The target is the PilZ domain of YcgR, a flagellar brake protein of Escherichia coli. The site spans the domain's arginine-rich N-terminal segment, neighbouring strands and loops, and part of a C-terminal helix. The binder is an antibody Fv. All structures and outcomes described here are model predictions, not experimental measurements.

Target sequence: QRRRYFRISAPLHPPYFCQTKLADNSTLRFRLYDLSLGGMGALLETAKPAELQEGMRFAQIEVNMGQWGVFHFDAQLISISERKVIDGKNETITTPRLSFRFLNVSPTVERQLQRIIFS

Starting design: VH: QVQLQQSGPRLVRPSQTLSLTCAISGDSINSDSVAWSWIRQSPSRGLEWLGRTLYFSKWYNDYAVSVKSRITVNPDTSRNQFTLQLNSVTPEDTALYYCAREAQPDFDRDYLEMYWGQGTLVTVSS VL: QSALTQPASVSGSPGQSITISCTGTSSDVGNLNRVSWYQQHPDKAPKVLLYEGVPYTSGVSSRFSGSKSGNTASLTISGLQAEDQADYHCSSDPALGFFVFGGGTKLTVL

Computed backbone of the complex, before any changes:
Amino acid sequence: QRRRYFRISAPLHPPYFCQTKLADNSTLRFRLYDLSLGGMGALLETAKPAELQEGMRFAQIEVNMGQWGVFHFDAQLISISERKVIDGKNETITTPRLSFRFLNVSPTVERQLQRIIFS
Amino acid sequence: QVQLQQSGPRLVRPSQTLSLTCAISGDSINSDSVAWSWIRQSPSRGLEWLGRTLYFSKWYNDYAVSVKSRITVNPDTSRNQFTLQLNSVTPEDTALYYCAREAQPDFDRDYLEMYWGQGTLVTVSS
Amino acid sequence: QSALTQPASVSGSPGQSITISCTGTSSDVGNLNRVSWYQQHPDKAPKVLLYEGVPYTSGVSSRFSGSKSGNTASLTISGLQAEDQADYHCSSDPALGFFVFGGGTKLTVL
């Protein structure tokens, strides 16, 4: 049975960026949209790569949370949906919203996330 | 069906503590990651979120910056209710006070419906 | 002054479309990517119409739609009906966990 996690929004400024490697060793970058102890939502501000599919697992996605530091998560991509959003240039775009479930979060990382989410 | 029933005094003198209670039926105050909040409304300031309490392994509270030095939101699991305490009130605290179960963000299509109490108009005057 | 600015009032005739704006004063406040809209009839608590621009439940009429451009989110009500006469509030979920509400807009159906 899935546990419910409280989610908080990521700021628009400063943006928190995420990145990971695709199979062709290219870097996929996306902006953090929201965060919970169990996962995160993110926005692509570029076209979706054809190889990106729901169910894919990613090792050590880098998430830069500014003054809170840089985090790495193993995660599974649960869903991809289209969203109208305001990008970093303050323009409205339609972009894929990615939903990730975290895998194997260590107790140390969990405590750090708790401080961020419940600060 | 979830229902939130508010109670508490409707007149409070300046410098005293405003206390309101919100009783919950149809849900549990300590349901994981469900946020229970107080929101007030006045003609001059419109809707104003005040704070929340939330259970996830332990209790967490968040408070609006404008009131955080004066506010406490306390859960009571034995009575399945939560309270608002707002200290050192002034006439600026006169408002219609609501308790609410906050809506859950649509993260994995896991949707939690928002419910509001009936509202309590609290007047702060001498 | 609220961090989200709404017009104090708007009006329209039955059958028309109207739009209510919600403008953020800075990108650090009123994160417009997470704007929600509430409808409030007299002497009633608000209810959620749109959550992050999408109908909150299947019971919300398709006549209500959200959009955003630049630093402004908008609620559009098409096919205006007498029962749409109410106060409308926008909110944003600012970064890291607290809510901001707009000042509210009174909609009058003529």

Binder residues are marked HC (heavy chain) or LC (light chain), and unmarked residues belong to the target. Numbering is sequential along each chain rather than by an antibody scheme. Each round mutates the working design, the best so far, and is compared with it.

## Round 1

HC F56Y, LC R34Y and LC A95G are made in the starting design. HC Phe56 rests against Arg3, Tyr5 and Leu37, LC Arg34 hydrogen-bonds to Ser9 and pairs with Asp34, and LC Ala95 touches Pro11.

The variant is probably a poorer predicted binder and is dropped. In a shifted pose, HC Tyr56 reaches Phe118 and LC Tyr34 bonds to the Ala10 and Tyr33 backbones. These gains may not repay the lost salt bridges to Asp34 and Arg3.

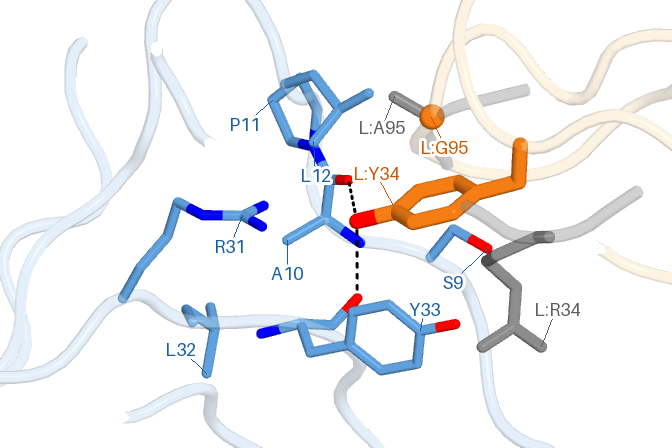
LC R34Y and LC A95G near Ser9, Pro11 and Tyr33, with old side chains gray, new ones orange and target residues blue. Only one of the repeated predictions is pictured each time, with dashes for its possible hydrogen bonds; the text follows the consensus of the predictions, so the two can differ.

## Round 2

LC R34Y now accompanies HC D32T, HC S33G and HC Y60H. HC Asp32 forms a salt bridge with Arg3, HC Ser33 bonds to the Arg4 and Phe6 backbones, and HC Tyr60 lies against Phe118.

The set is predicted to be tolerated, without gain, and is not kept. The pose moves, HC Thr32 bonds to the Arg4 backbone, and HC His60 retains Phe118. New hydrogen bonds from CDR-H3 may offset those given up.

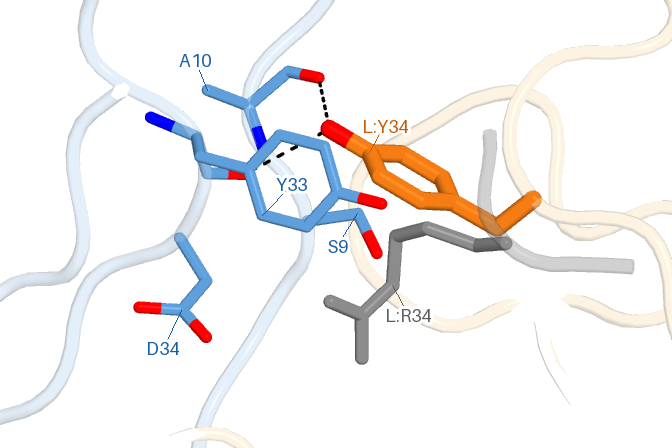
LC R34Y beside Ser9, Ala10, Tyr33 and Asp34.

## Round 3

HC S33G, HC F56Y and HC Y60H are combined with LC L96M. The original HC residues contact the N-terminal segment, Leu37 and Phe118, while LC Leu96 covers Ile8 and pairs backbone to backbone with Ser9.

The result is a better predicted binder and becomes the working design. HC Tyr56 keeps the old ring's contacts, adds Phe118 and hydrogen-bonds to Glu110. HC His60 and LC Met96 preserve their predecessors' contacts, and HC Gly33 only grazes the target. The tyrosine hydroxyl plausibly helps anchor the helix, although it misses Glu110 in round 1 and its effect is not isolated.

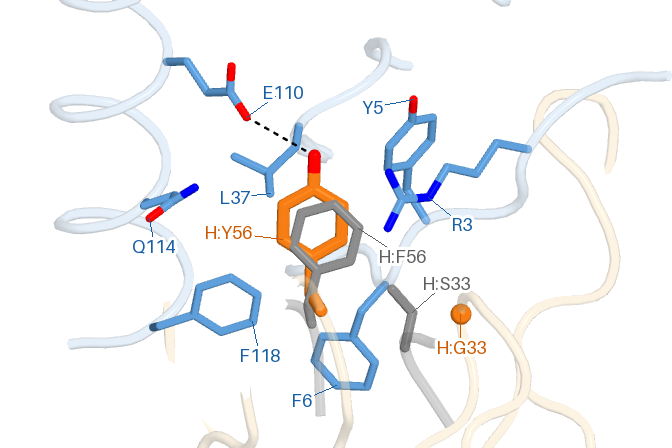
HC F56Y and HC S33G with Arg3, Tyr5, Glu110 and Phe118.

## Round 4

The mutations are HC S57K, HC R109T, LC R34Y and LC A95G. HC Ser57 has no stable partner, HC Arg109 brushes Arg7 and Arg97, LC Arg34 holds Ser9 and Tyr33, and LC Ala95 meets Pro11.

The variant is slightly inferior by the score and is set aside. HC Lys57 gains a salt bridge to Glu110, and the HC Thr109 backbone bonds to Arg7. However, the binder repositions and loses contacts with Arg3, Tyr5 and Pro11, which may outweigh these additions.

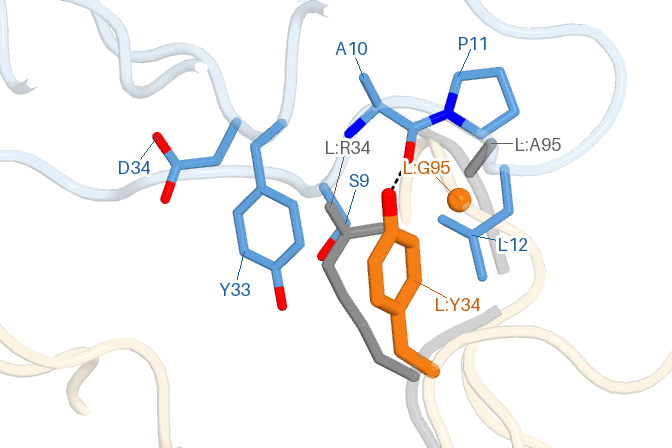
LC R34Y and LC A95G alongside Ser9, Pro11, Leu12 and Tyr33.

## Round 5

HC D32T and HC G33R join LC R34Y and LC G53L. HC Asp32 pairs with Arg3 and LC Arg34 bonds to Ser9, whereas the two glycines make little or no contact.

The combination is predicted to impair binding and is discarded. LC Leu53 finds Val85 and Ile86, but HC Arg33 places a positive charge near Arg3. Repulsion may explain the altered pose, in which CDR-H2 loses its packing against Arg3, Tyr5 and Phe6.

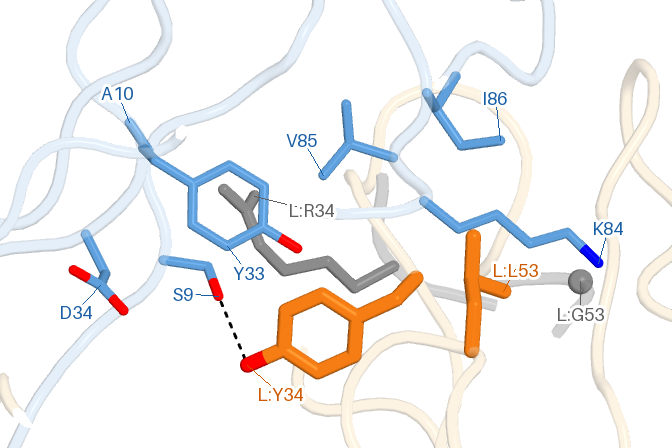
LC R34Y and LC G53L with Ser9, Tyr33, Val85 and Ile86.

## Round 6

This round introduces HC Y56N, HC S57N, LC A95L and LC M96S. HC Tyr56 spans the N-terminal segment and the helix, HC Ser57 is unengaged, and LC Ala95 and LC Met96 cover Pro11 and Ile8.

The set is predicted to be damaging and is not retained. The pose changes, and although HC Asn57 bonds to Glu110, HC Asn56 keeps only Leu37 and Phe118, and both LC positions disengage. The small polar residues probably cannot replace the packing of a ring and a methionine.

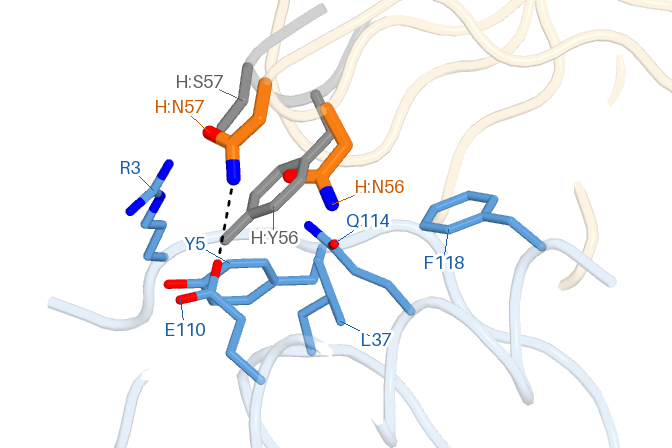
HC Y56N and HC S57N near Leu37, Glu110 and Phe118.

## Round 7

HC S57K, HC R109T and LC R34Y return, this time with HC P105G. HC Pro105 only skims Arg4, the other two HC residues touch little or nothing, and LC Arg34 engages Ser9 and Tyr33.

These mutations are predicted to improve binding, and all four are carried forward. HC Lys57 pairs with Glu110, the HC Thr109 backbone bonds to Arg7, and LC Tyr34 bonds to Asp34 and Arg97. Unlike in round 4, the pose holds. The difference lies in gaining HC Gly105, keeping LC Ala95, or both. Glycine may let CDR-H3 settle, since HC Asp106 now reaches Ser36 and HC Phe107 reaches Phe100.

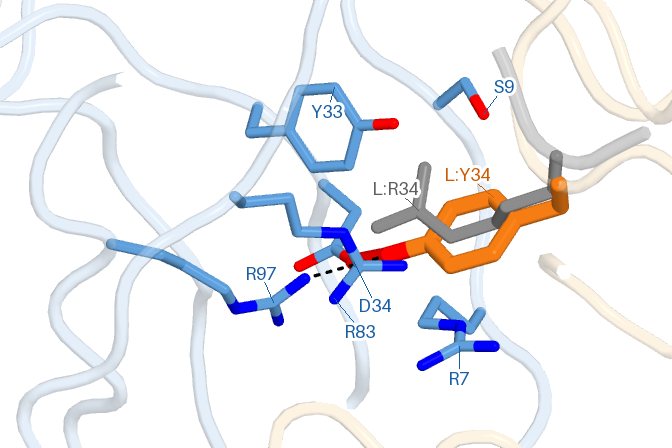
LC R34Y among Arg7, Tyr33, Asp34 and Arg97, with the old binder superposed on the new pose.

## Round 8

The mutations are HC G33S, HC F107D and HC D108G. HC Gly33 makes scant contact, HC Phe107 nestles among Gly38, Gly39, Met40, Ile78, Phe100 and Arg101, and HC Asp108 pairs with Arg2.

The variant is about equal by the score, so the working design stands. In a shifted pose, HC Asp107 pairs with Arg101, the HC Gly108 backbone bonds to Arg97 and Ser99, and HC Ser33 meets Tyr5 and Phe6. Polar contacts apparently compensate for the missing ring.

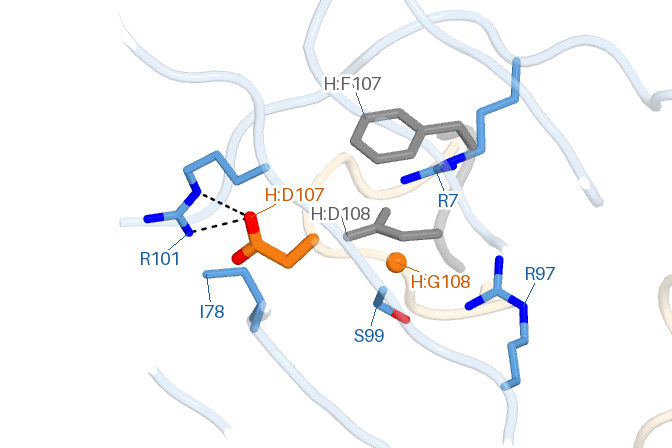
HC F107D and HC D108G near Arg97, Ser99 and Arg101, with the old binder overlaid on the new pose.

## Round 9

HC D32T, HC A35I, HC L54I and LC A95G are made together. HC Asp32 pairs with Arg3, HC Ala35 touches Phe6, HC Leu54 contacts Phe6 and Phe118, and LC Ala95 meets Pro11.

They are predicted to be tolerated but bring no advantage and are not adopted. Both isoleucines maintain the aromatic contacts, and the LC Gly95 backbone bonds to Ser9. A new salt bridge from HC Asp27 to Arg4 may balance the one lost at Arg3.

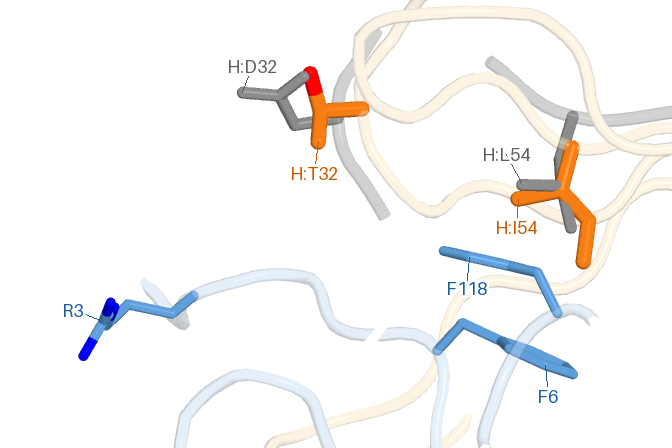
HC L54I and HC D32T with Arg3, Phe6 and Phe118.

## Round 10

HC H60L accompanies HC D106L, HC F107E and HC T109E. HC His60 touches Phe118, HC Asp106 bonds to Ser36, HC Phe107 covers the patch around Met40, and the HC Thr109 backbone bonds to Arg7.

This variant is a poorer predicted binder and is dropped. HC Glu107 pairs with Arg101, but it and HC Leu106 now lie against the N-terminus. The displaced binder loses the Ser36 bond and the link from HC Tyr56 to Glu110. Since round 8 accommodates an acid in place of HC Phe107, this wider rearrangement is a likelier cause than ring loss alone.

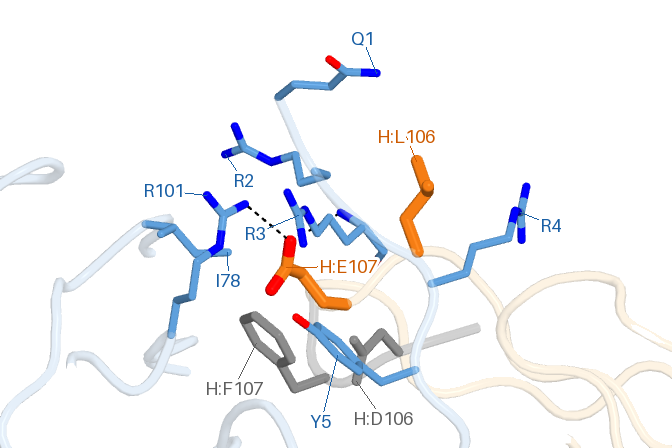
HC F107E and HC D106L beside Arg2, Arg3, Arg4 and Arg101.

## Round 11

HC D32T and HC L54I are tried with HC L112F. HC Asp32 engages Arg3, HC Leu54 touches Phe6 and Phe118, and HC Leu112 has no lasting contact.

Predicted binding is essentially unchanged, and the working design stays. HC Ile54 keeps both partners, while HC Phe112 finds none. HC Glu113 switches from Arg4 to Arg3, perhaps standing in for the removed aspartate.

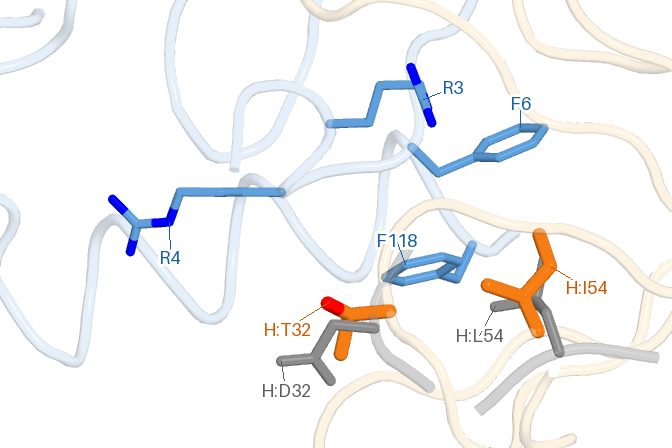
HC L54I and HC D32T near Arg3, Arg4, Phe6 and Phe118.

## Round 12

The set comprises HC D32R, HC D108A, LC N31D and LC D93S. HC Asp32 and HC Asp108 pair with Arg3 and Arg2 respectively, LC Asn31 touches Leu12, and the LC Asp93 backbone bonds to Ser9.

The variant is a far poorer predicted binder and is rejected. The LC contacts survive, and LC Asp31 adds a bond to His13. Both salt bridges vanish, however, HC Arg32 sits close to Arg3, and HC Asp106 loses its former partners as the pose moves. Charge reversal beside this basic segment is a likely contributor.

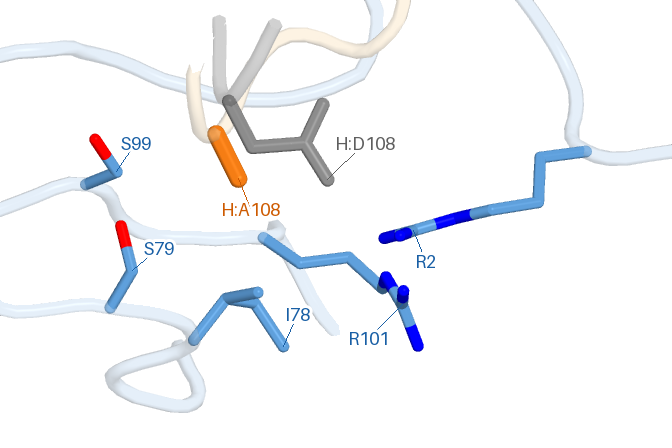
HC D108A with Arg2, Ile78, Ser79 and Ser99.

## Round 13

HC L54I and HC L112F are paired with LC P94A and LC A95G. The HC leucines sit as before, LC Pro94 grazes Ser9, and LC Ala95 touches Pro11.

The outcome is about level by the score, and nothing is carried forward. HC Ile54 again contacts Phe6 and Phe118, while the other new residues touch little or nothing. Conservative or peripheral changes like these plausibly matter little.

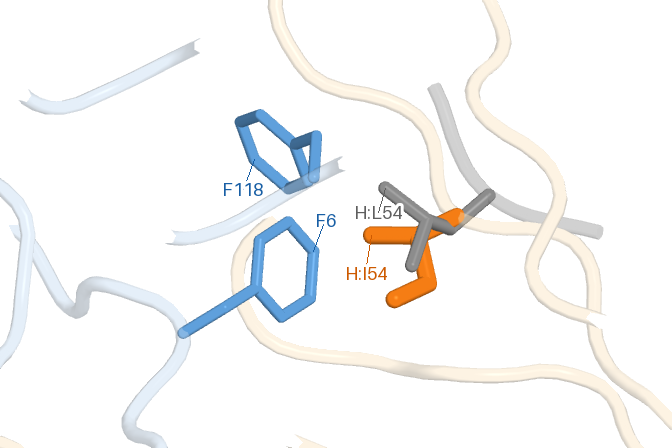
HC L54I next to Phe6 and Phe118.

## Round 14

HC D32T, HC A35I and LC A95G replace residues that contact Arg3, Phe6 and Pro11 respectively.

The trio is predicted to be slightly advantageous and is kept. HC Thr32 and LC Gly95 hardly reach the target, while HC Ile35 lies against Phe6, now joined by HC Tyr56. Fuller packing around Phe6 may explain the gain. Round 9 differs only by HC L54I, suggesting a small preference for leucine there, although both side chains touch the same partners.

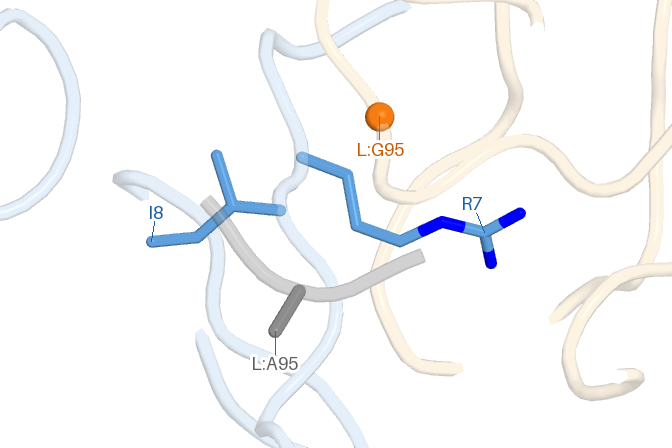
LC A95G with Arg7 and Ile8, the old binder being superposed on the new pose.

## Final design

The round 14 variant is the best overall and a far better predicted binder than the start, with a moderately confident modelled interface. Its HC carries D32T, S33G, A35I, F56Y, S57K, Y60H, P105G and R109T, and its LC carries R34Y, A95G and L96M.

Final sequence: VH: QVQLQQSGPRLVRPSQTLSLTCAISGDSINSTGVIWSWIRQSPSRGLEWLGRTLYYKKWHNDYAVSVKSRITVNPDTSRNQFTLQLNSVTPEDTALYYCAREAQGDFDTDYLEMYWGQGTLVTVSS VL: QSALTQPASVSGSPGQSITISCTGTSSDVGNLNYVSWYQQHPDKAPKVLLYEGVPYTSGVSSRFSGSKSGNTASLTISGLQAEDQADYHCSSDPGMGFFVFGGGTKLTVL

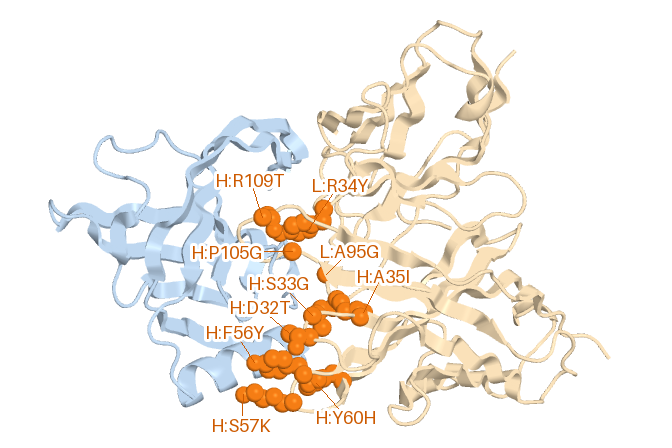
The final complex, with the target pale blue, the binder pale orange and side chains that differ from the start as orange spheres.

## What the target wants

The predictions favor nonpolar and aromatic side chains over Phe6 and Phe118, supplied by HC Ile35, Leu54, Tyr56 and His60. Nearby Glu110 suits a hydrogen-bond donor and a positive charge, as in HC Tyr56 and Lys57. In CDR-H3, the favored arrangement has a flexible HC Gly105, HC Asp106 bonded to Ser36, and the acids HC Asp110 and Glu113 facing target arginines. HC Phe107 packs broadly, though aspartate is tolerated there in one combination. LC Met96 or LC Leu96 provides a long nonpolar partner for Ile8, while the value of LC Tyr34 appears to depend on accompanying mutations.

The predictions disfavor sets that put arginine at HC positions 32 or 33 near Arg3, place small polar residues at HC 56 and LC 96, or rework CDR-H3 at the expense of helix contacts. Every improvement preserves the pose, and new salt bridges alone do not guarantee a gain. Because the mutations come in groups, these preferences for single positions remain inferences.